# Side-chain preferences of a minibinder against an ArsR-type protein

The target is a bacterial HTH arsR-type domain-containing protein.

Target sequence: MRDKIELFKVMSEPNRVRILMMLLQKPLCVCEITSILGLTTATVSNHLSYLRKEGFIEDEKEGKWINYRISQDIENTIVKNIIDSLPGWFSNEKEIKEDLAKVKSVDRYDIICSDKEDKKRN

Starting minibinder sequence: SRLSDLSEAFLELAAELRSAANSIIENDDFGADDDFGDDDDDDDDDDTIEARKAFAKRVMDPMIELFLRDMAAQ

Predicted structure:
Amino acid sequence: MRDKIELFKVMSEPNRVRILMMLLQKPLCVCEITSILGLTTATVSNHLSYLRKEGFIEDEKEGKWINYRISQDIENTIVKNIIDSLPGWFSNEKEIKEDLAKVKSVDRYDIICSDKEDKKRN
Amino acid sequence: SRLSDLSEAFLELAAELRSAANSIIENDDFGADDDFGDDDDDDDDDDTIEARKAFAKRVMDPMIELFLRDMAAQ
């Protein structure tokens, strides 16, 4: 019971569902995800941390970038079944369709990151 | 009526899951976990909170159905 309720909490935040739907298309870095969602880097990083803690996504380093992707070899059958069900649940949602269209053209090398107050690395 | 007893056990579990999910929605207890650095320092206005509650209500039934189906498959 309690584990199921925690998974319901994960899925009850629309921005976390948007992240999962985008990552079902291809791996993305934080800059790409924030560019599409229009949220702060801190907010997106917190969502990614929670999704990773609950076993939905993994991170993988690629040069200076950290890519997030849907987990492979998921042990928890409920998590796996949620991931397999996401397209049927959400693919027809207007906001999701708009996000997925942006995923097709996003390019991390063209993104202007909005948090420029600190010394940014280009 | 042992088959009937099994069907009632699944219905009772569905009611328990729905009650717990509704409690989460009414208490606005989303992903709290642990705290999050919830950084929405803008003004969380009532429309934003209600949009999150409405979304959670929409995902409740599919999630409960998935939980019950997963348990029945075991």

All structures and effects described here are computed predictions about the binding interface, not measurements.

## The acidic loop and second helix

The first variant, D29T+D34G+D39M+R58P, is computed to be strongly unfavorable against the starting design, which remains the baseline. No reliable binding mode emerges. The edits remove the charges behind the salt bridges from binder D29 to target K9 and binder R58 to target E93, whereas binder D34 and D39 have no stable contact to lose. Proline may also distort the second helix, but these causes cannot be separated.

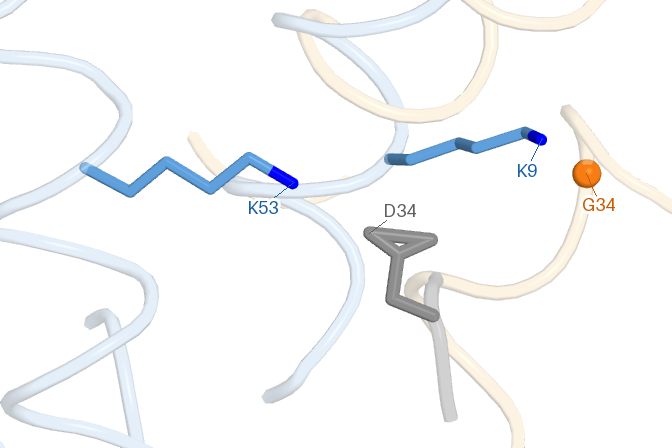
D34G is shown with target K9 and K53, with the old side chain in gray, the new in orange and target residues in blue. Throughout, dashed lines are the polar contacts of just the one model drawn; the text follows the consensus of the predictions, so the two can differ.

D42Y is expected to enhance affinity and joins the baseline. The original loop aspartate has no persistent partner, while tyrosine rests against target T43. Elsewhere, binder F30 moves from target S12 to E13, and binder R52 trades its salt bridge with that glutamate for packing. The benefit may come from the added aromatic surface, or from easing repulsion within a very acidic loop.

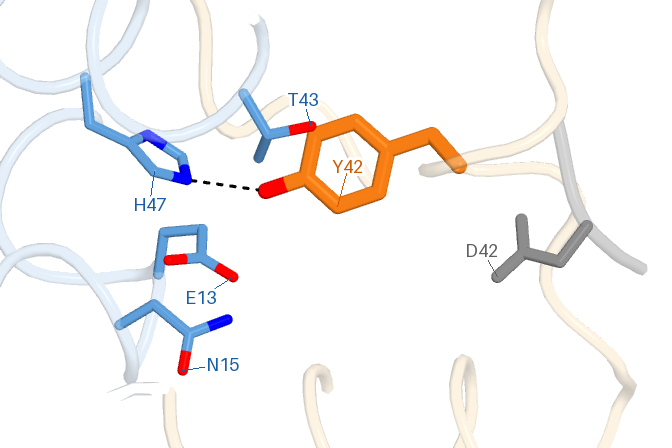
D42Y is shown with target E13, N15, T43 and H47.

For L13E+I25V+V59K+F67L, the predicted effect is strongly negative, and the binder cannot be placed with confidence. In the baseline, binder I25 and F67 both touch target F8, and binder V59 meets target F90. Shrinking the first two and charging the third probably undermines this nonpolar patch. Binder L13 only grazes target M1, although its share in the result is not isolated.

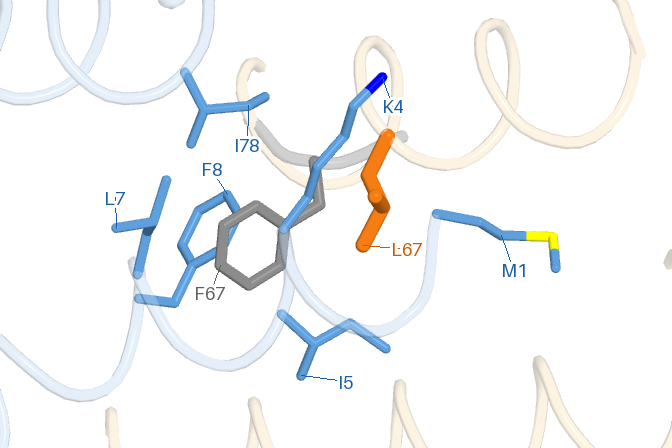
F67L appears among target K4, L7, F8 and I78.

F55L+L66F+D70W+M71W is expected to be a much weaker binder, with no dependable predicted arrangement. It removes the binder F55 ring from target S12, E13, P14, V17 and F90, and replaces binder D70, which hydrogen-bonds to target T77. The new aromatic residues near the end of the second helix may also crowd target K4, I78 and I82.

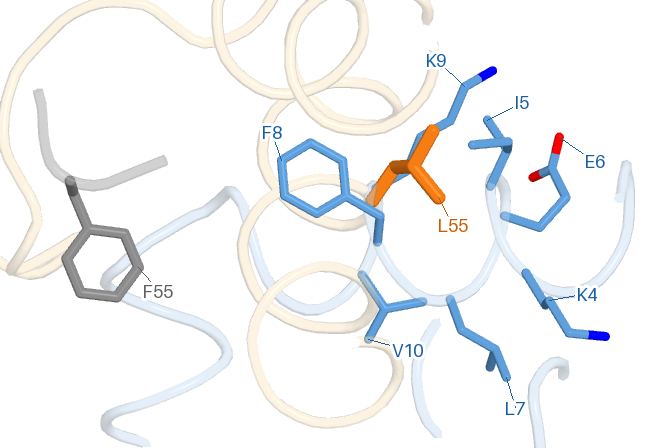
F55L is drawn with the target segment from K4 to V10.

P62K is computed to be unfavorable. Lysine, like the proline it replaces in the second helix, lies against target W89, but binder I24 loses target I5 and the loop contacts rearrange. Proline may give this helix a bend that suits the target, an inference that the local contact alone cannot confirm.

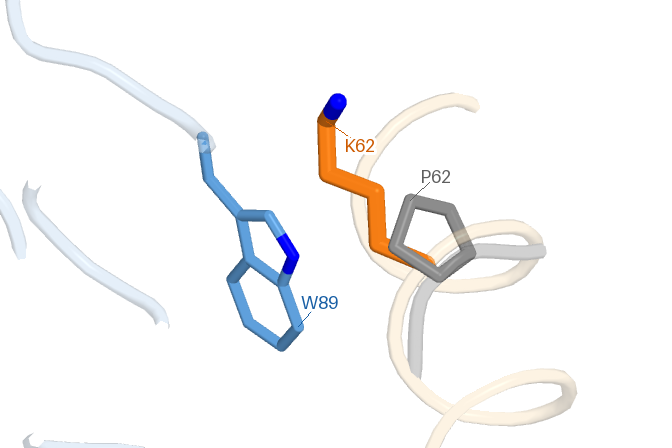
P62K is shown beside target W89.

## The first helix and adjoining loop

The combination E16A+I24A+A32S+P62K is expected to reduce affinity sharply. Binder I24 spans target I5, F8 and K9, and alanine retains none of these contacts; neighboring binder I25 also loses target F8. Binder A16 now touches target I5, while binder S32 finds no lasting partner. Lost hydrophobic packing is a plausible cause, but the variant also carries P62K, which is unfavorable by itself.

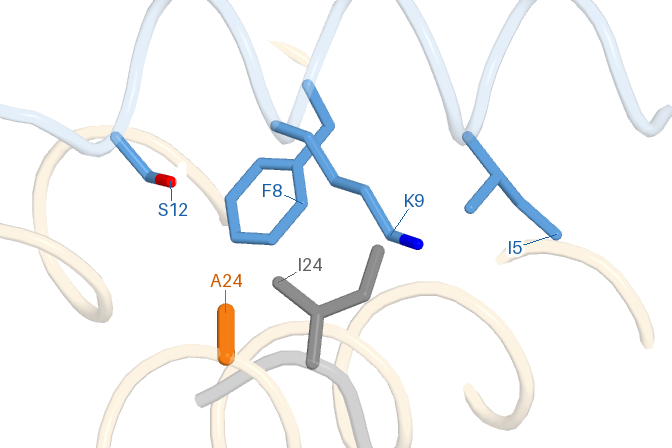
I24A is shown with target I5, F8, K9 and S12.

The predicted effect of the loop edit A32V is neutral, so the baseline keeps alanine. Valine settles against target Y50, where alanine only brushes target R16, N46 and Y50. Other loop contacts form, including a hydrogen bond from binder Y42 to target E13, while binder L66 loses target I78. These gains and losses may simply offset each other.

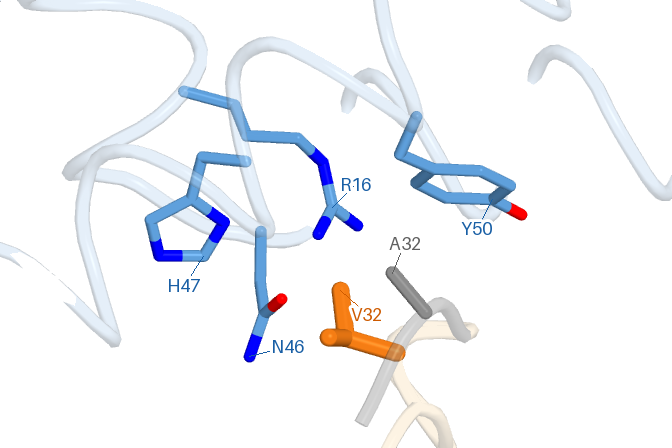
A32V appears with target R16, N46, H47 and Y50.

## Around target F8, W89 and F90

E16I+I24V+Y42F+L66K is computed to be highly unfavorable and yields no well-defined complex. Binder L66 sits among target I78, N81, I82 and W89, a largely nonpolar setting that probably accommodates a charge poorly. The variant also shortens binder I24, removes the hydroxyl of binder Y42 and makes peripheral position 16 hydrophobic, so the lysine need not be the only cause.

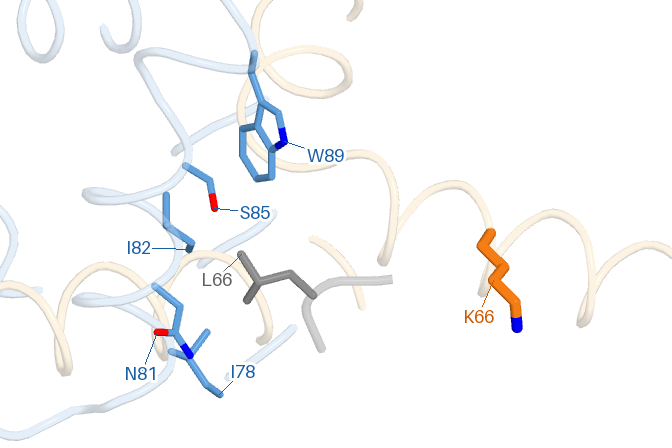
L66K is shown with target I78, N81, I82, S85 and W89.

M60Q alone has a strongly negative predicted effect. The baseline methionine reaches from the second helix to the ring of target F8, whereas the glutamine variant has no trustworthy placement. Because the two side chains are similar in size, the likely problem is polarity: an amide is costly to bury without hydrogen-bonding partners.

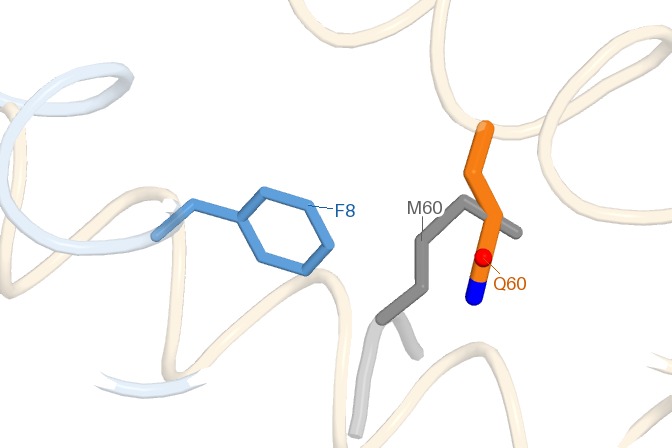
M60Q is drawn beside target F8.

At the adjacent position, V59E is expected to reduce affinity greatly, again leaving the binding mode unresolved. Valine contacts target F90, and a carboxylate there would probably have to shed water with little compensation. This agrees with the earlier variant containing V59K, although only the glutamate is tested alone.

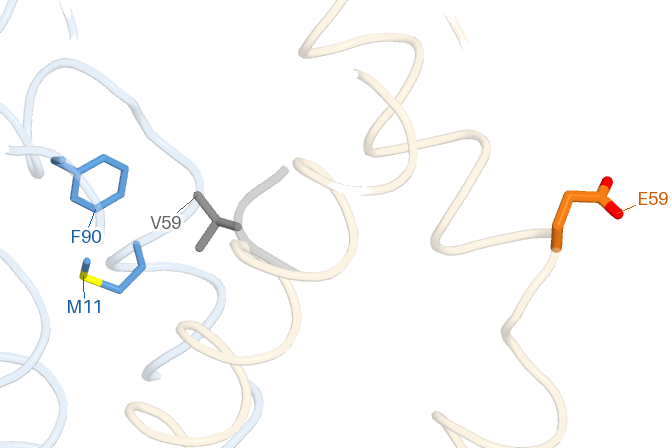
V59E is shown with target M11 and F90.

## Along the target's amino-terminal helices

L13F, in the first helix, is expected to leave affinity about the same and is not retained. Phenylalanine lies against target M1 and K4, where leucine scarcely reaches M1. Meanwhile, binder F67 loses target F8 and binder M71 loses target K4, so added contact at this edge may be balanced by losses along the second helix.

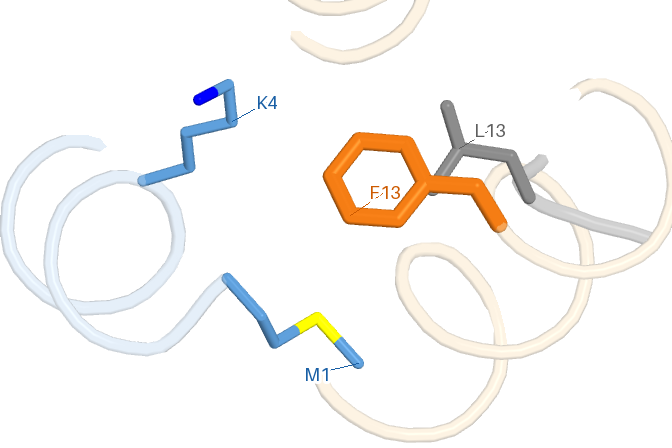
L13F appears beside target M1 and K4.

A20L+A32L+Y42H+F55L is computed to be strongly unfavorable, and the binder shifts on the target. Binder L20 reaches target M1 as well as I5, but binder L32 makes no stable contact. Histidine at position 42 gives up target T43, and leucine at position 55 no longer reaches target V17. Added bulk in the first helix and reduced packing elsewhere could both contribute.

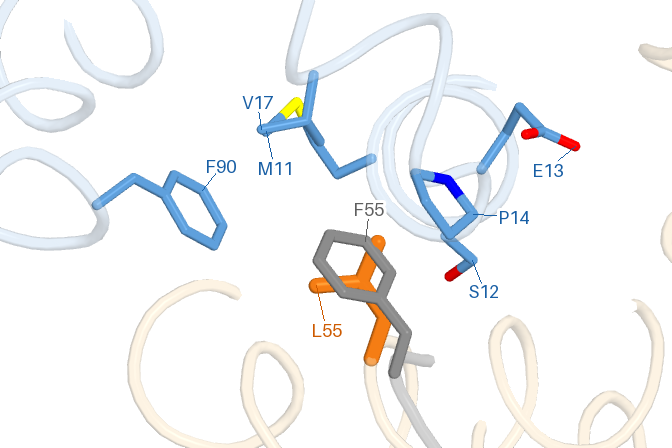
F55L is shown with target S12, E13, P14, V17 and F90.

For L13A, the predicted effect is negligible, and leucine stays in the baseline. Either residue makes only glancing contact with target M1, and little changes elsewhere. Since both a larger and a smaller nonpolar side chain are tolerated, binder position 13 appears to contribute little to the interface.

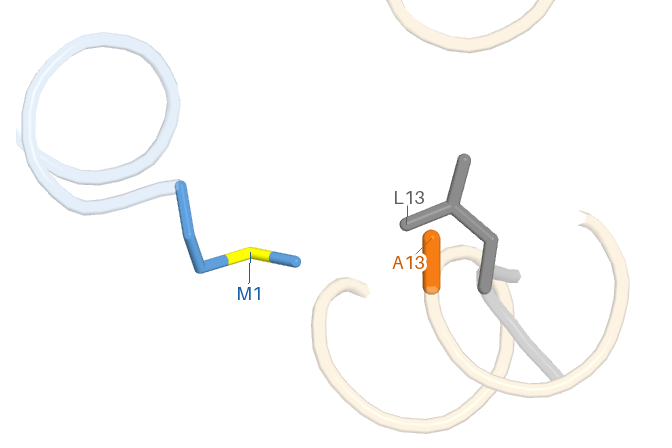
L13A is drawn with target M1.

The A20F variant is expected to be a weaker binder. The ring contacts target I5, as alanine already does, while binder I24, one helical turn away, loses its contact with that residue. A large side chain here may displace existing packing instead of adding to it, a reading also compatible with the variant containing A20L.

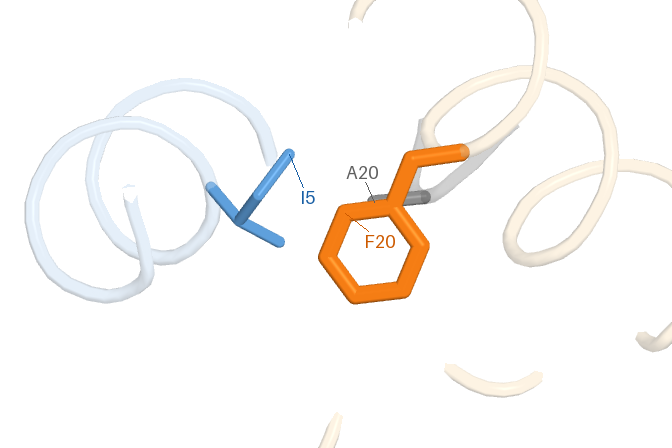
A20F is shown beside target I5.

## The loop and the nonpolar helical faces

F30K+F55V+R58P+F67L is expected to reduce affinity substantially, and no credible bound structure is obtained. It strips aromatic rings from binder F30, against target E13; binder F55, over target P14, V17 and F90; and binder F67, against target L7, F8 and I78. Proline also removes the charge paired with target E93 and may disturb the helix. Any of these losses could matter.

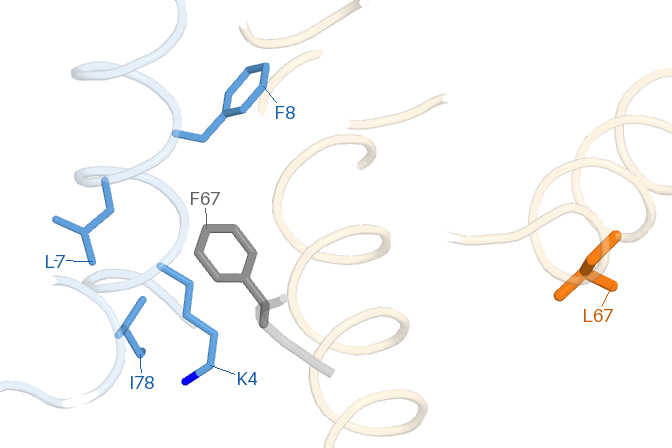
F67L appears with target K4, L7, F8 and I78.

D34P+D39N+V59I+M60L is computed to be favorable, and all four edits enter the baseline. Binder I59 touches target F8 and M11 in addition to F90, the partner of the shorter valine, and binder L60 preserves the contact with target F8. In the loop, binder N39 gains a hydrogen bond to target T43. Binder P34 has no regular partner but may restrain the loop, where new hydrogen bonds link the binder G31 backbone to target R16 and binder D33 to target S49.

No single edit can take the credit. Still, the contrast with V59E and M60Q suggests that these two helical positions accept change provided they stay hydrophobic.

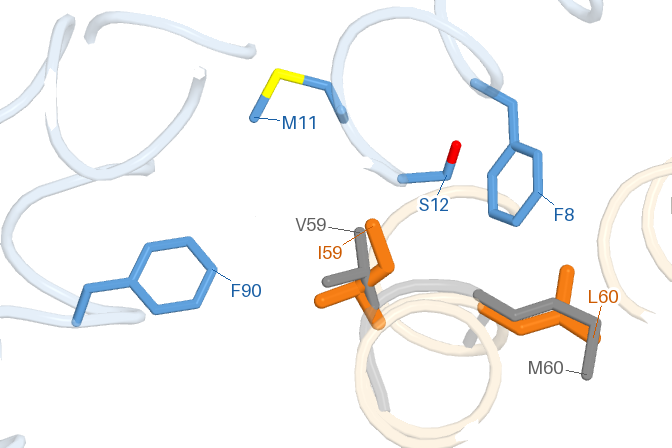
V59I+M60L is shown with target F8, M11, S12 and F90.

Against this baseline, the predicted effect of A21L is negative. Leucine in the first helix touches target I5 as well as F8, the partner of alanine. However, binder L17 loses target I5, and the salt bridge from binder D29 to target K9 disappears. As at position 20, extra bulk seems to disturb an already close fit.

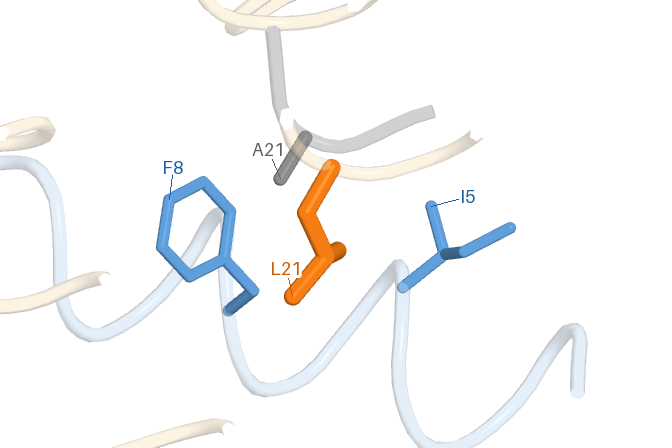
A21L is drawn with target I5 and F8.

I24H+F55L+A56K+M63P is expected to be a far weaker binder, and its position on the target is uncertain. Binder M63 nestles among target F8, M11, I82 and W89; proline would sacrifice that reach and, next to binder P62, probably disrupt the helix. The other edits make position 24 more polar, remove the ring at position 55 and introduce a long, charged side chain where alanine meets target S12. Their individual costs remain unresolved.

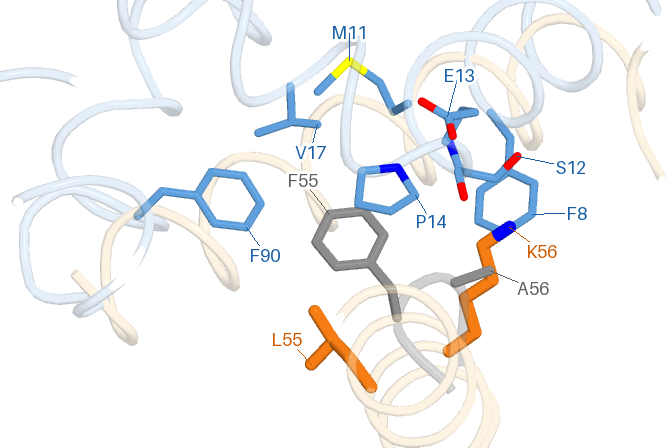
F55L+A56K is shown with target F8, M11, S12, P14 and F90.

## The interface as a whole

The best design carries D34P+D39N+D42Y+V59I+M60L. It is expected to be a much stronger binder than the starting design, and its interface is predicted with confidence.

Final sequence: SRLSDLSEAFLELAAELRSAANSIIENDDFGADPDFGDNDDYDDDDDTIEARKAFAKRILDPMIELFLRDMAAQ

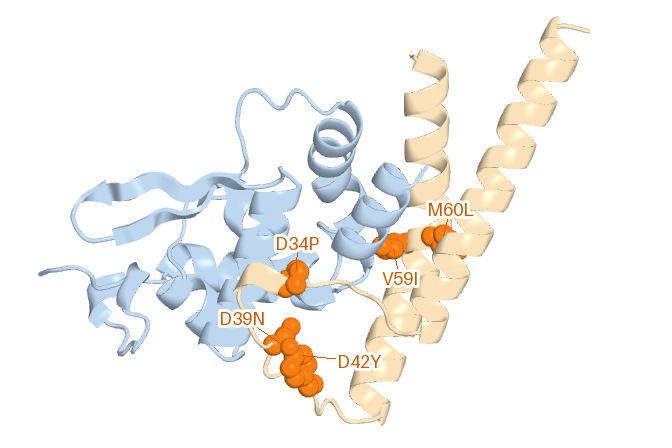
The final complex is shown with the target in pale blue, the binder in pale orange and side chains that differ from the start as orange spheres.

The predictions favor a continuous hydrophobic face against target I5, F8, M11, I78, I82, W89 and F90. The clearest evidence concerns binder positions 59 and 60, where isoleucine and leucine fit and a single charged or polar edit is very costly. Aliphatic I24, M63 and L66 and aromatic F55 and F67 extend this binder face, although their importance is inferred from contacts and combined edits. Alanine is preferred to the bulkier residues tried at positions 20 and 21, and proline to lysine at 62, while position 13 tolerates different sizes.

Around this core, the favored design keeps salt bridges from binder D29, R52 and R58 to target K9, E13 and E93, respectively. Its loop is less acidic than at the start, yet binder D33 and D35 pair with target K53, and binder N39 and D41 hydrogen-bond to target T43. Tyrosine is favored over aspartate at binder position 42, although its contact with target T43 does not persist in the final model.

The predictions argue against burying charged or polar groups near target F8 and F90 and against enlarging the closely packed alanines. Less directly, they also disfavor trimming the large nonpolar side chains or adding prolines to the second helix.